# A minibinder for an alpha-type kinase domain protein

The target is the alpha-type protein kinase domain-containing protein of *Echinostoma caproni*.

Target sequence: MWRSAYTRVLNSCDPWEKLKLDRLPIEVAQRYRYNAVKKKWVEDTVQIRMEEQSFSRGAMRECFRAKKLSNFSLSNDWSHASNLVAKRYIDSVDSNVYFDDVRLQMDAKLWGEEFSRQPAIARKLRTLP

Starting binder: SPPRLSPERLEEHQAAIFADWLAAFAAAARGGRRPELFGDPADVIRRPSRPPSPESIYTIISAESLELFDEYYDD

Modelled complex:
């Protein structure tokens, strides 16, 4: 990938370049990441700039564009910040729903990788809810 | 605050998310894509509460990963 090849073929610009980053506040957010192998949460902080209006709405959730500064960067270079999509529920829900969503997504990633090895594809299919 | 979604509807939604992500990851892996090429993990973020913006919690995924998960982009 091919990420470099993809970039060379398709474009030379950030698709979210139209975001006016200088108009968005820099915020320090708490980040929670789930390790599905160890079944444990890890916490840290990230610097983000997030649009205040959603750009897309589905049946239950709405989406926001955001930029995130790399925690491993030695500079505050927002021109190379990562693009994120953030989602929240349109209706008010308990915060644990967000943690359940991420846990399910990370479990699905782990289980999908297990299916590629086909070590027990019939067993995983029988045990899925 | 009281939930606006019934527990049953929320559970169905979350089961659909799991099934869709499972199918997408399994298909990508069977296509020979390496695990690091599936994109960033999903995370929860919590922003500081600041009036008039009371909502402070989101799930996030990298936009570069969304090619694999277009259906999650439009929810």
């Amino acid at each position: 990938m091919w990420r470099s090849a993809y970039t060379r073929v398709l474009n030379s610009c950030d698709p979210w370049e139209k975001l006016k980053l200088d108009r968005l506040p820099i915020e320090v957010a708490q980040r929670y990441r789930y390790n599905a192998v160890k079944k444990k949460w890890v916490e840290d902080t990230v610097q983000i700039r997030m649009e205040e209006q959603s750009f897309s709405r589905g049946a239950m959730r709405e989406c926001f564009r955001a930029k995130k500064l790399s925690n491993f960067s030695l500079s505050n270079d927002w021109s190379h910040a990562s693009n994120l999509v953030a989602k929240r529920y349109i209706d008010s829900v308990d915060s644990n729903v967000y943690f359940d969503d991420v846990r399910l997504q990370m479990d699905a990633k782990l289980w999908g990788e297990e299916f590629s090895r086909q070590p027990a594809i019939a067993r995983k299919l029988r045990t899925l809810p | 605050s009281p939930p606006r979604l019934s527990p049953e509807r929320l559970e169905e939604h979350q089961a659909a998310i799991f099934a869709d992500w499972l199918a997408a990851f399994a298909a990508a892996a069977r296509g020979g894509r390496r695990p690091e090429l599936f994109g960033d993990p999903a995370d929860v973020i919590r922003r500081p509460s600041r009036p008039p913006s009371p909502e402070s919690i989101y799930t996030i995924i990298s936009a570069e990963s969304l090619e694999l998960f277009d259906e999650y982009y439009d929810d």

All structures and binding effects described here are predicted by computation, not measured in a laboratory.

## The binder's helices

The first candidate carries A63->F and L66->M in helix 2. Binder A63 rests against target W16 and N83, with a backbone hydrogen bond to the latter, and L66 touches target V85. This variant is predicted to engage the target less strongly than the start, which remains the parent sequence until a candidate improves on it. Neither new residue holds a contact; perhaps phenylalanine is too bulky here.

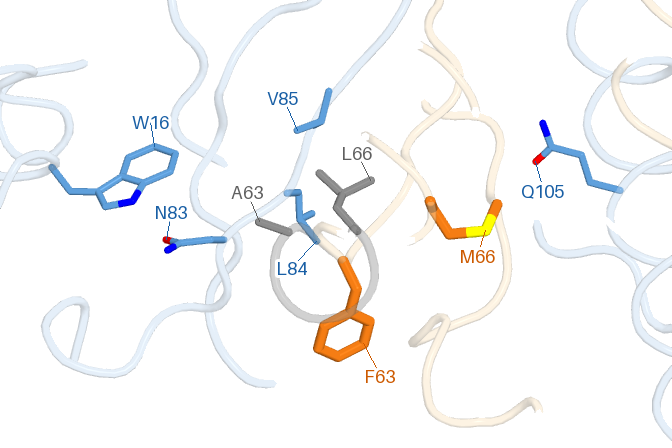
A63->F and L66->M, with old side chains gray, new ones orange, and target residues, including W16, N83 and V85, blue. These views use one predicted model apiece and draw its polar contacts as dashes; the text goes by what most predictions agree on, which may be fewer bonds.

In helix 1, L10 lies against target Y89 and V97, while Q14 hydrogen-bonds to target D101. Swap in L10->K and Q14->H, and the modelled binder ends up weaker. Histidine preserves the hydrogen bond, but lysine only grazes target V97, suggesting that lost hydrophobic packing is the cost.

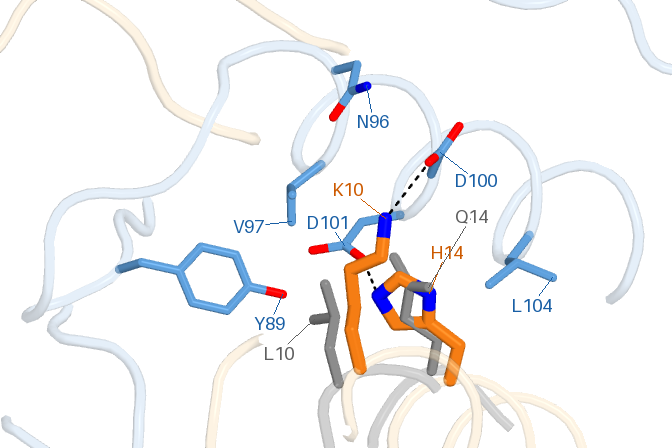
L10->K and Q14->H beside target Y89, V97, D101 and L104.

## The binder's strands and their surroundings

E11->R changes a residue with no lasting contact, and D43->V replaces a salt-bridge partner of target R33. With both introduced, predicted affinity rises, and this candidate becomes the parent sequence. Binder R11 stays free, while V43 takes over V44's role, bonding to the backbone of target Y32 and nestling against target Y98, F99 and V102. Strand 1 apparently slips by one residue, plausibly because valine suits both a strand and this hydrophobic patch.

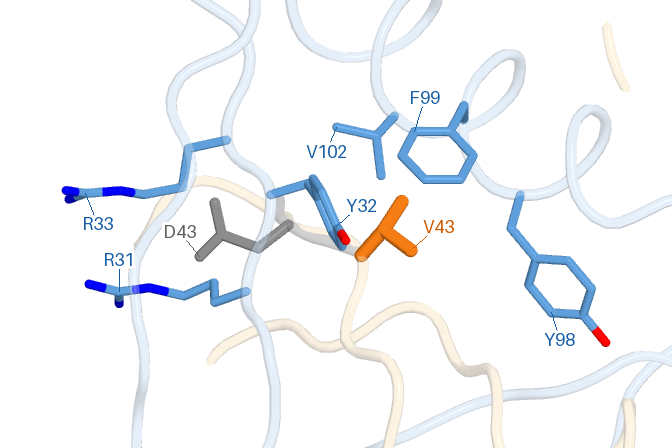
D43->V beside target Y32, R33, Y98, F99 and V102.

Next come R4->S and Y58->F. Binder R4 pairs with target D91, and Y58 sits among target M50, F64, A86, K87 and R88. The substitutions likely leave predicted complex formation about unchanged. Serine gives up the salt bridge and phenylalanine keeps the ring's contacts, so both the bridge and the hydroxyl look dispensable.

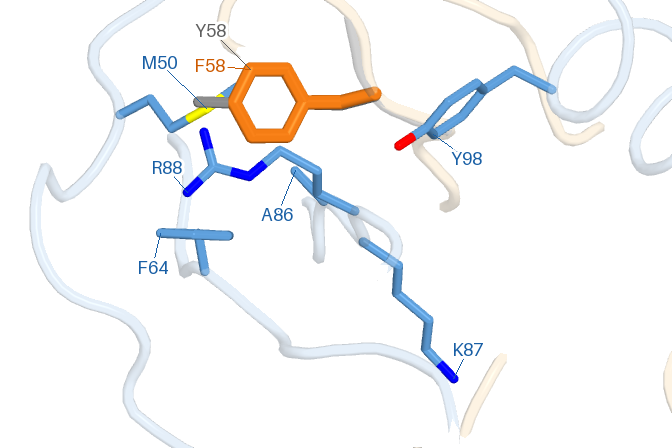
Y58->F among target M50, F64, A86, K87 and R88.

V44->R and R46->H replace a valine touching target R31 and an arginine that reaches target E27 and M50. The variant is computed to engage less strongly than the parent sequence. Both newcomers make only glancing contacts, so the lost packing, the lost salt bridge to target E27, or both may be responsible.

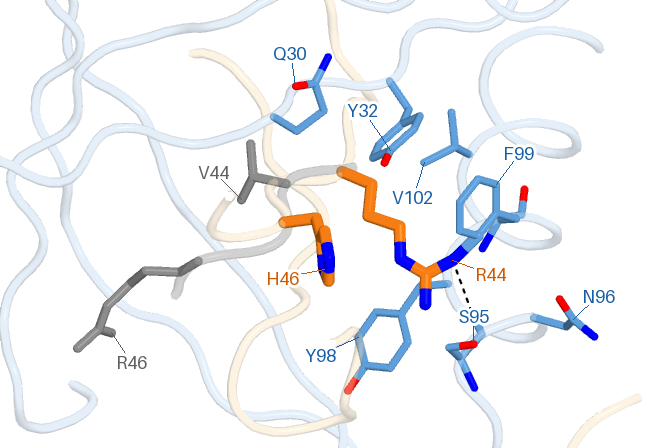
V44->R and R46->H near target Q30, Y32, S95 and F99.

Binder F18 covers target L104, D107 and A108, while Y58 occupies the site around target F64. Swap in F18->P and Y58->Q, and predicted binding ends up weaker. The binder shifts, with proline retaining only target L104 and glutamine losing target F64 and R88. Proline may distort helix 1, and glutamine offers no aromatic face.

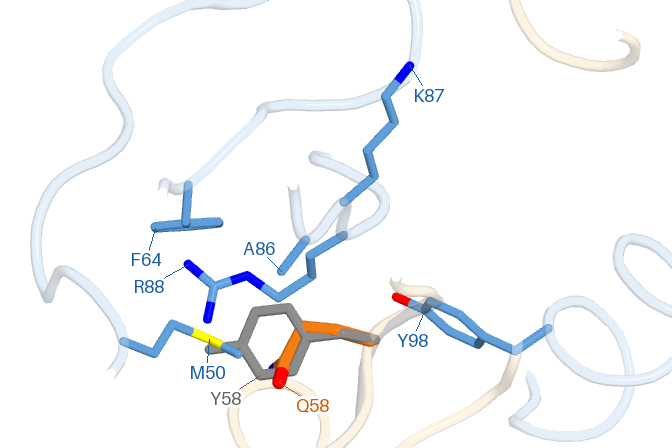
Y58->Q among target M50, F64, A86, K87 and R88.

I57->V shortens a side chain touching target S95 and Y98; D74->E lengthens one that skims the target near G58. With these introduced, computed affinity holds roughly steady. Valine keeps target Y98, probably the more useful contact, and glutamate remains peripheral.

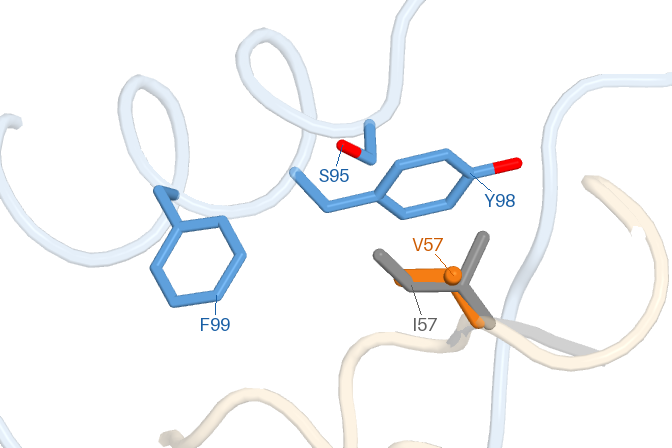
I57->V beside target S95, Y98 and F99.

## Along helix 1

H13->Q comes with I61->T. Binder H13 touches target M60 and R61 and hydrogen-bonds to target Y89, while I61 pairs its backbone with target V85. The substitutions are expected to disfavor complex formation. Threonine keeps the backbone bond, but glutamine retains only target M60, suggesting that a ring matters at position 13.

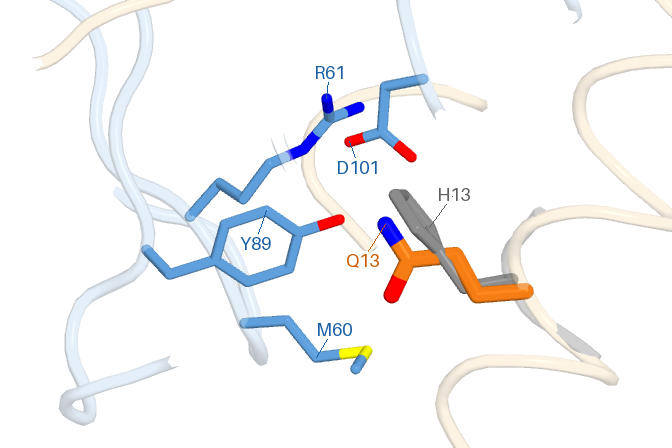
H13->Q beside target M60, R61 and Y89.

H13->D replaces the same ring, and L22->W enlarges a residue resting on target W111. This variant is predicted to engage far less strongly than the parent sequence. The pose moves and aspartate holds no contact, although tryptophan also reaches target G112, F115 and L125. A short, charged side chain probably cannot replace the ring, and the added bulk may displace the helix.

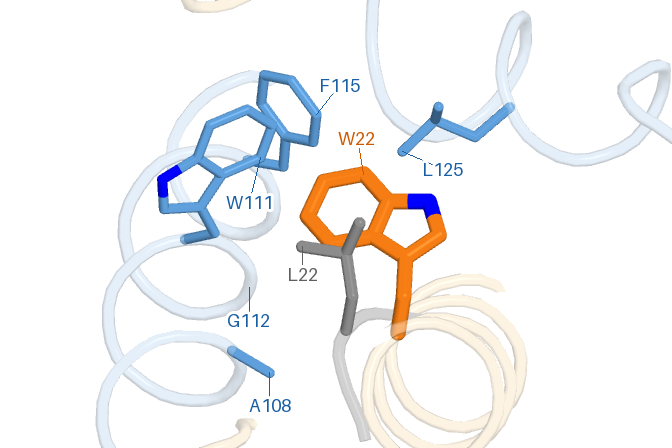
L22->W beside target W111, G112, F115 and L125.

H13->F again alters the contact with target M60, R61 and Y89, while E71->D changes an unengaged loop residue. Swap these in, and the modelled binder ends up stronger, becoming the parent sequence. Phenylalanine keeps those neighbors without the hydrogen bond, binder D71 stays free, and the binder's N-terminus gains backbone bonds to target S92. Aromatic packing thus seems more valuable than polarity at position 13.

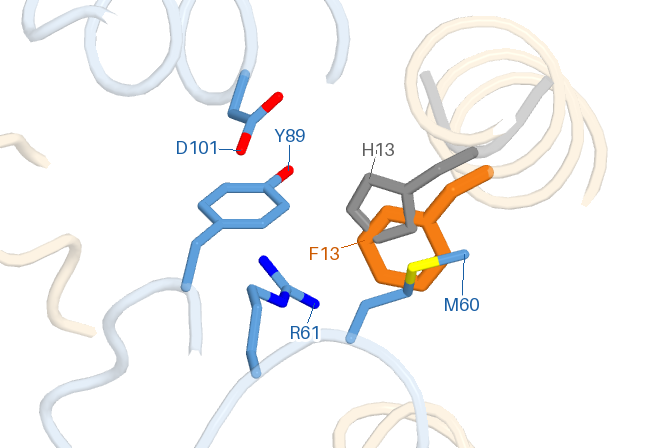
H13->F beside target M60, R61 and Y89.

F25->L removes a ring lying on target K109, and Y58->F revisits the site around target F64. With both introduced, predicted affinity falls. Binder F58 keeps its contacts, but L25 merely brushes the target and L22 loses target W111 and G112. Since Y58->F seemed tolerated earlier, the leucine is the likelier cause.

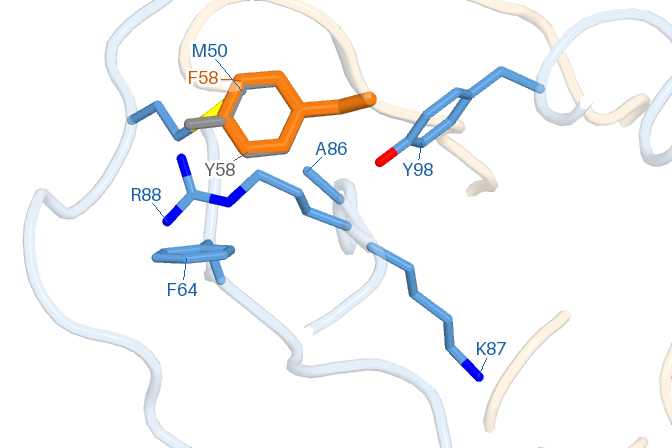
Y58->F among target M50, F64, A86, K87 and R88.

In the parent sequence, L22 touches target W111, G112 and F115, while R34 has no stable partner. L22->H with R34->Q is expected to disfavor complex formation greatly. Neither new residue engages, and the binder repositions. Polar histidine is probably a poor match for this hydrophobic surface.

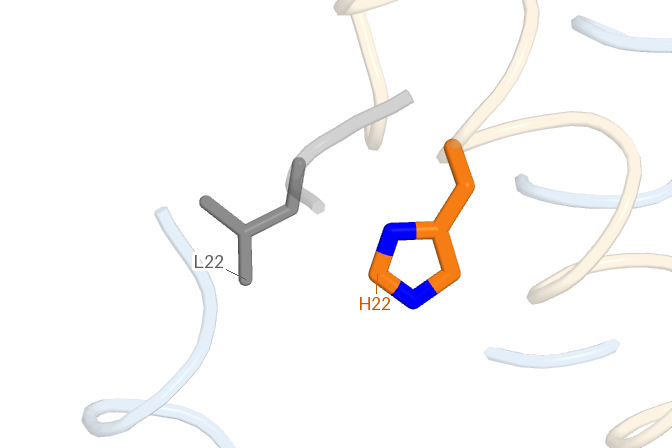
L22->H, with the old binder overlaid on the new pose and no target residue near enough to draw.

I17->A trims a side chain lying against target L104 and Q105, and D74->Q changes a free tail residue. The variant is computed to engage less strongly than the parent sequence. Glutamine only skims target K87, and alanine loses contact, presumably because it is too short.

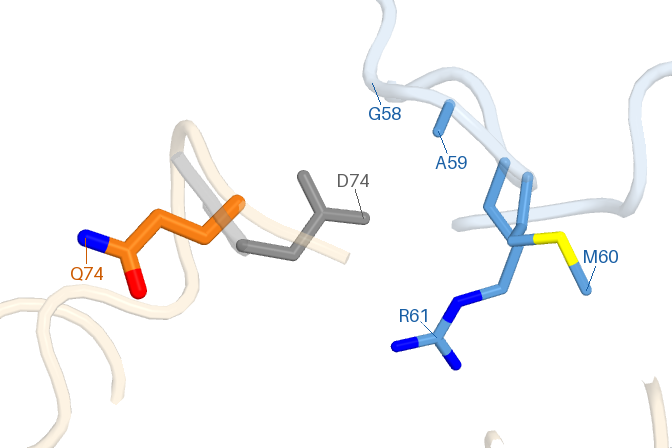
D74->Q near target G58, A59, M60 and R61.

## Helix 2 and the wider interface

Binder S53 has no lasting contact, and L66 leans on target V85. Swap in S53->Y and L66->A, and the candidate is predicted to bind much like the parent sequence. Tyrosine finds no partner and alanine still reaches target V85, so leucine's bulk appears unnecessary.

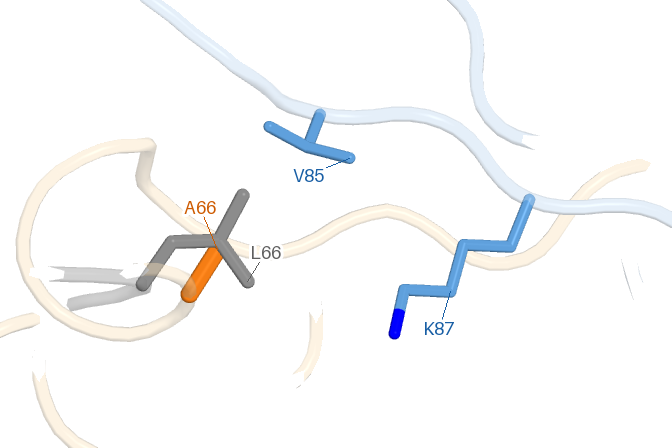
L66->A beside target V85 and K87.

Q14->L replaces the hydrogen-bond partner of target D101, and D74->L alters the unengaged tail position. With these introduced, computed affinity falls sharply. The pose changes: binder L74 meets target C63, but L14 only grazes target A108. Leucine cannot supply the side-chain hydrogen bond, which may help position helix 1.

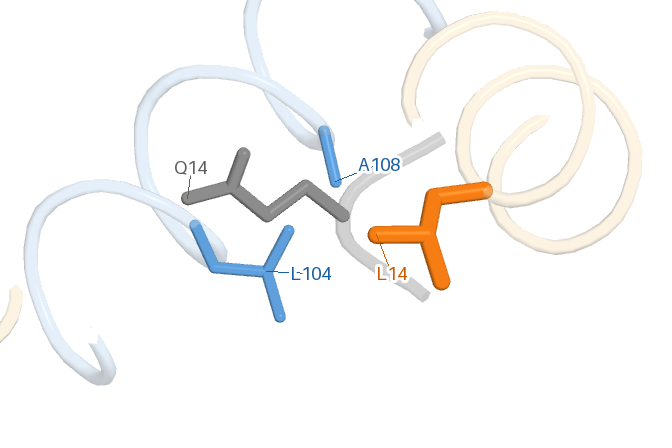
Q14->L near target L104 and A108, with the old binder overlaid on the new pose.

P35->L changes a loop residue without a target partner, and L66->H changes the contact with target V85. Together they are predicted to favor complex formation, and both enter the parent sequence. Binder L35 stays free, while H66 keeps target V85 and adds packing and a hydrogen bond with target K87. That polar contact is a plausible source of the gain, though neither substitution is tested alone.

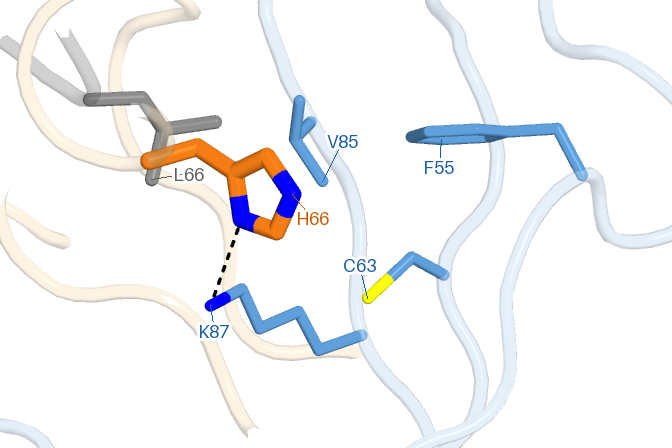
L66->H beside target F55, C63, V85 and K87.

F18->K and V43->A replace the ring over target L104, D107 and A108 and the valine in the patch around target Y98. This variant is modelled as engaging less strongly than the parent sequence. Lysine retains only target L104, and alanine touches only target R31, losing the backbone bond to target Y32. Both sites probably need more hydrophobic surface.

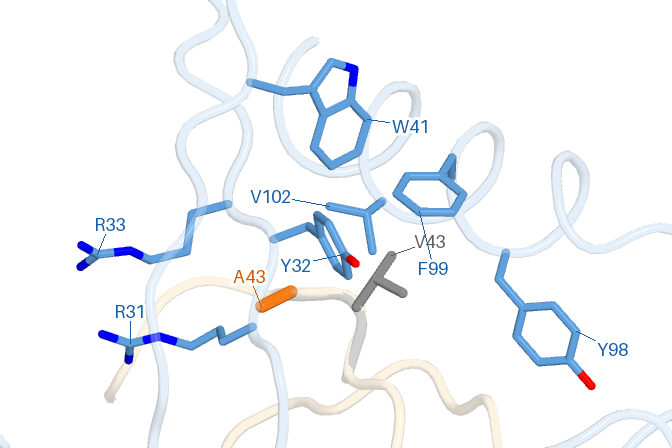
V43->A near target R31, Y32, Y98, F99 and V102.

Binder R9 lies on target M60, and A63 sits against target W16 and N83. Swap in R9->W and A63->T, and predicted binding ends up far weaker. Tryptophan keeps target M60, while threonine adds target L84 but loses the backbone bond to target N83. Crowding at position 63 would fit the earlier phenylalanine result, though these contacts hardly explain so large a drop.

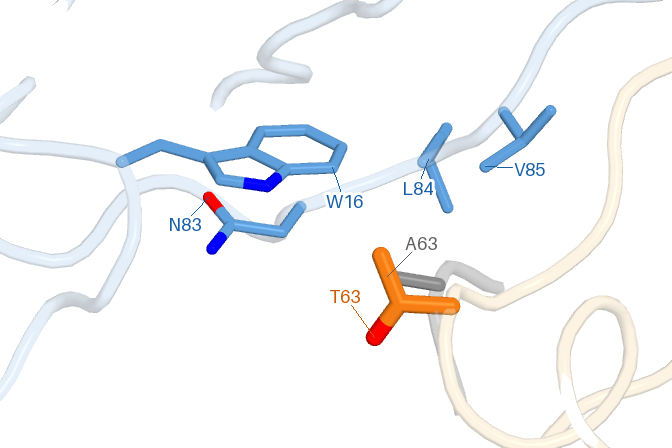
A63->T beside target W16, N83, L84 and V85.

## The whole interface

The best design combines E11->R, H13->F, P35->L, D43->V, L66->H and E71->D. It is predicted to bind far better than the start, through a confidently modelled interface.

Final binder: SPPRLSPERLREFQAAIFADWLAAFAAAARGGRRLELFGDPAVVIRRPSRPPSPESIYTIISAESHELFDDYYDD

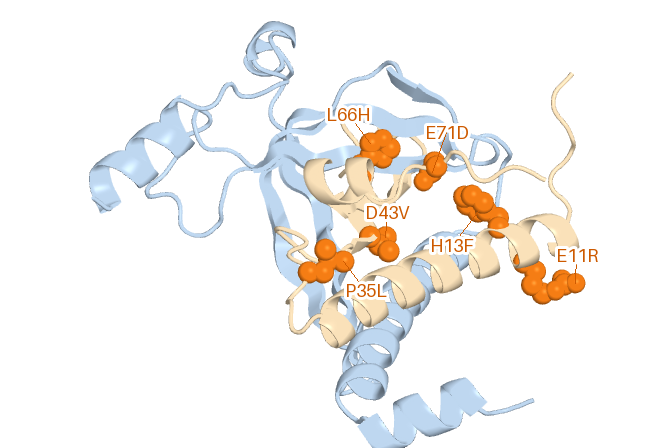
The final complex, with the target pale blue, the binder pale orange, and side chains that differ from the start as orange spheres.

Because the substitutions come in pairs, preferences at single positions are inferences. On binder helix 1, the predictions favor an aromatic ring at 13 against target M60, R61 and Y89, and glutamine at 14 for target D101. They also favor keeping the binder's hydrophobic face of L10, I17, F18, L22 and F25.

On the binder's strands, they favor backbone pairing with the target, supported by valine at 43, arginine at 46 near target E27, and tyrosine or phenylalanine at 58. On helix 2, they favor a small alanine at 63 and a histidine at 66 that can hydrogen-bond to target K87.

The predictions argue against putting charge or proline into the hydrophobic face, shrinking binder positions 17 or 43, removing the rings at 13, 18, 25 or 58, and enlarging position 63.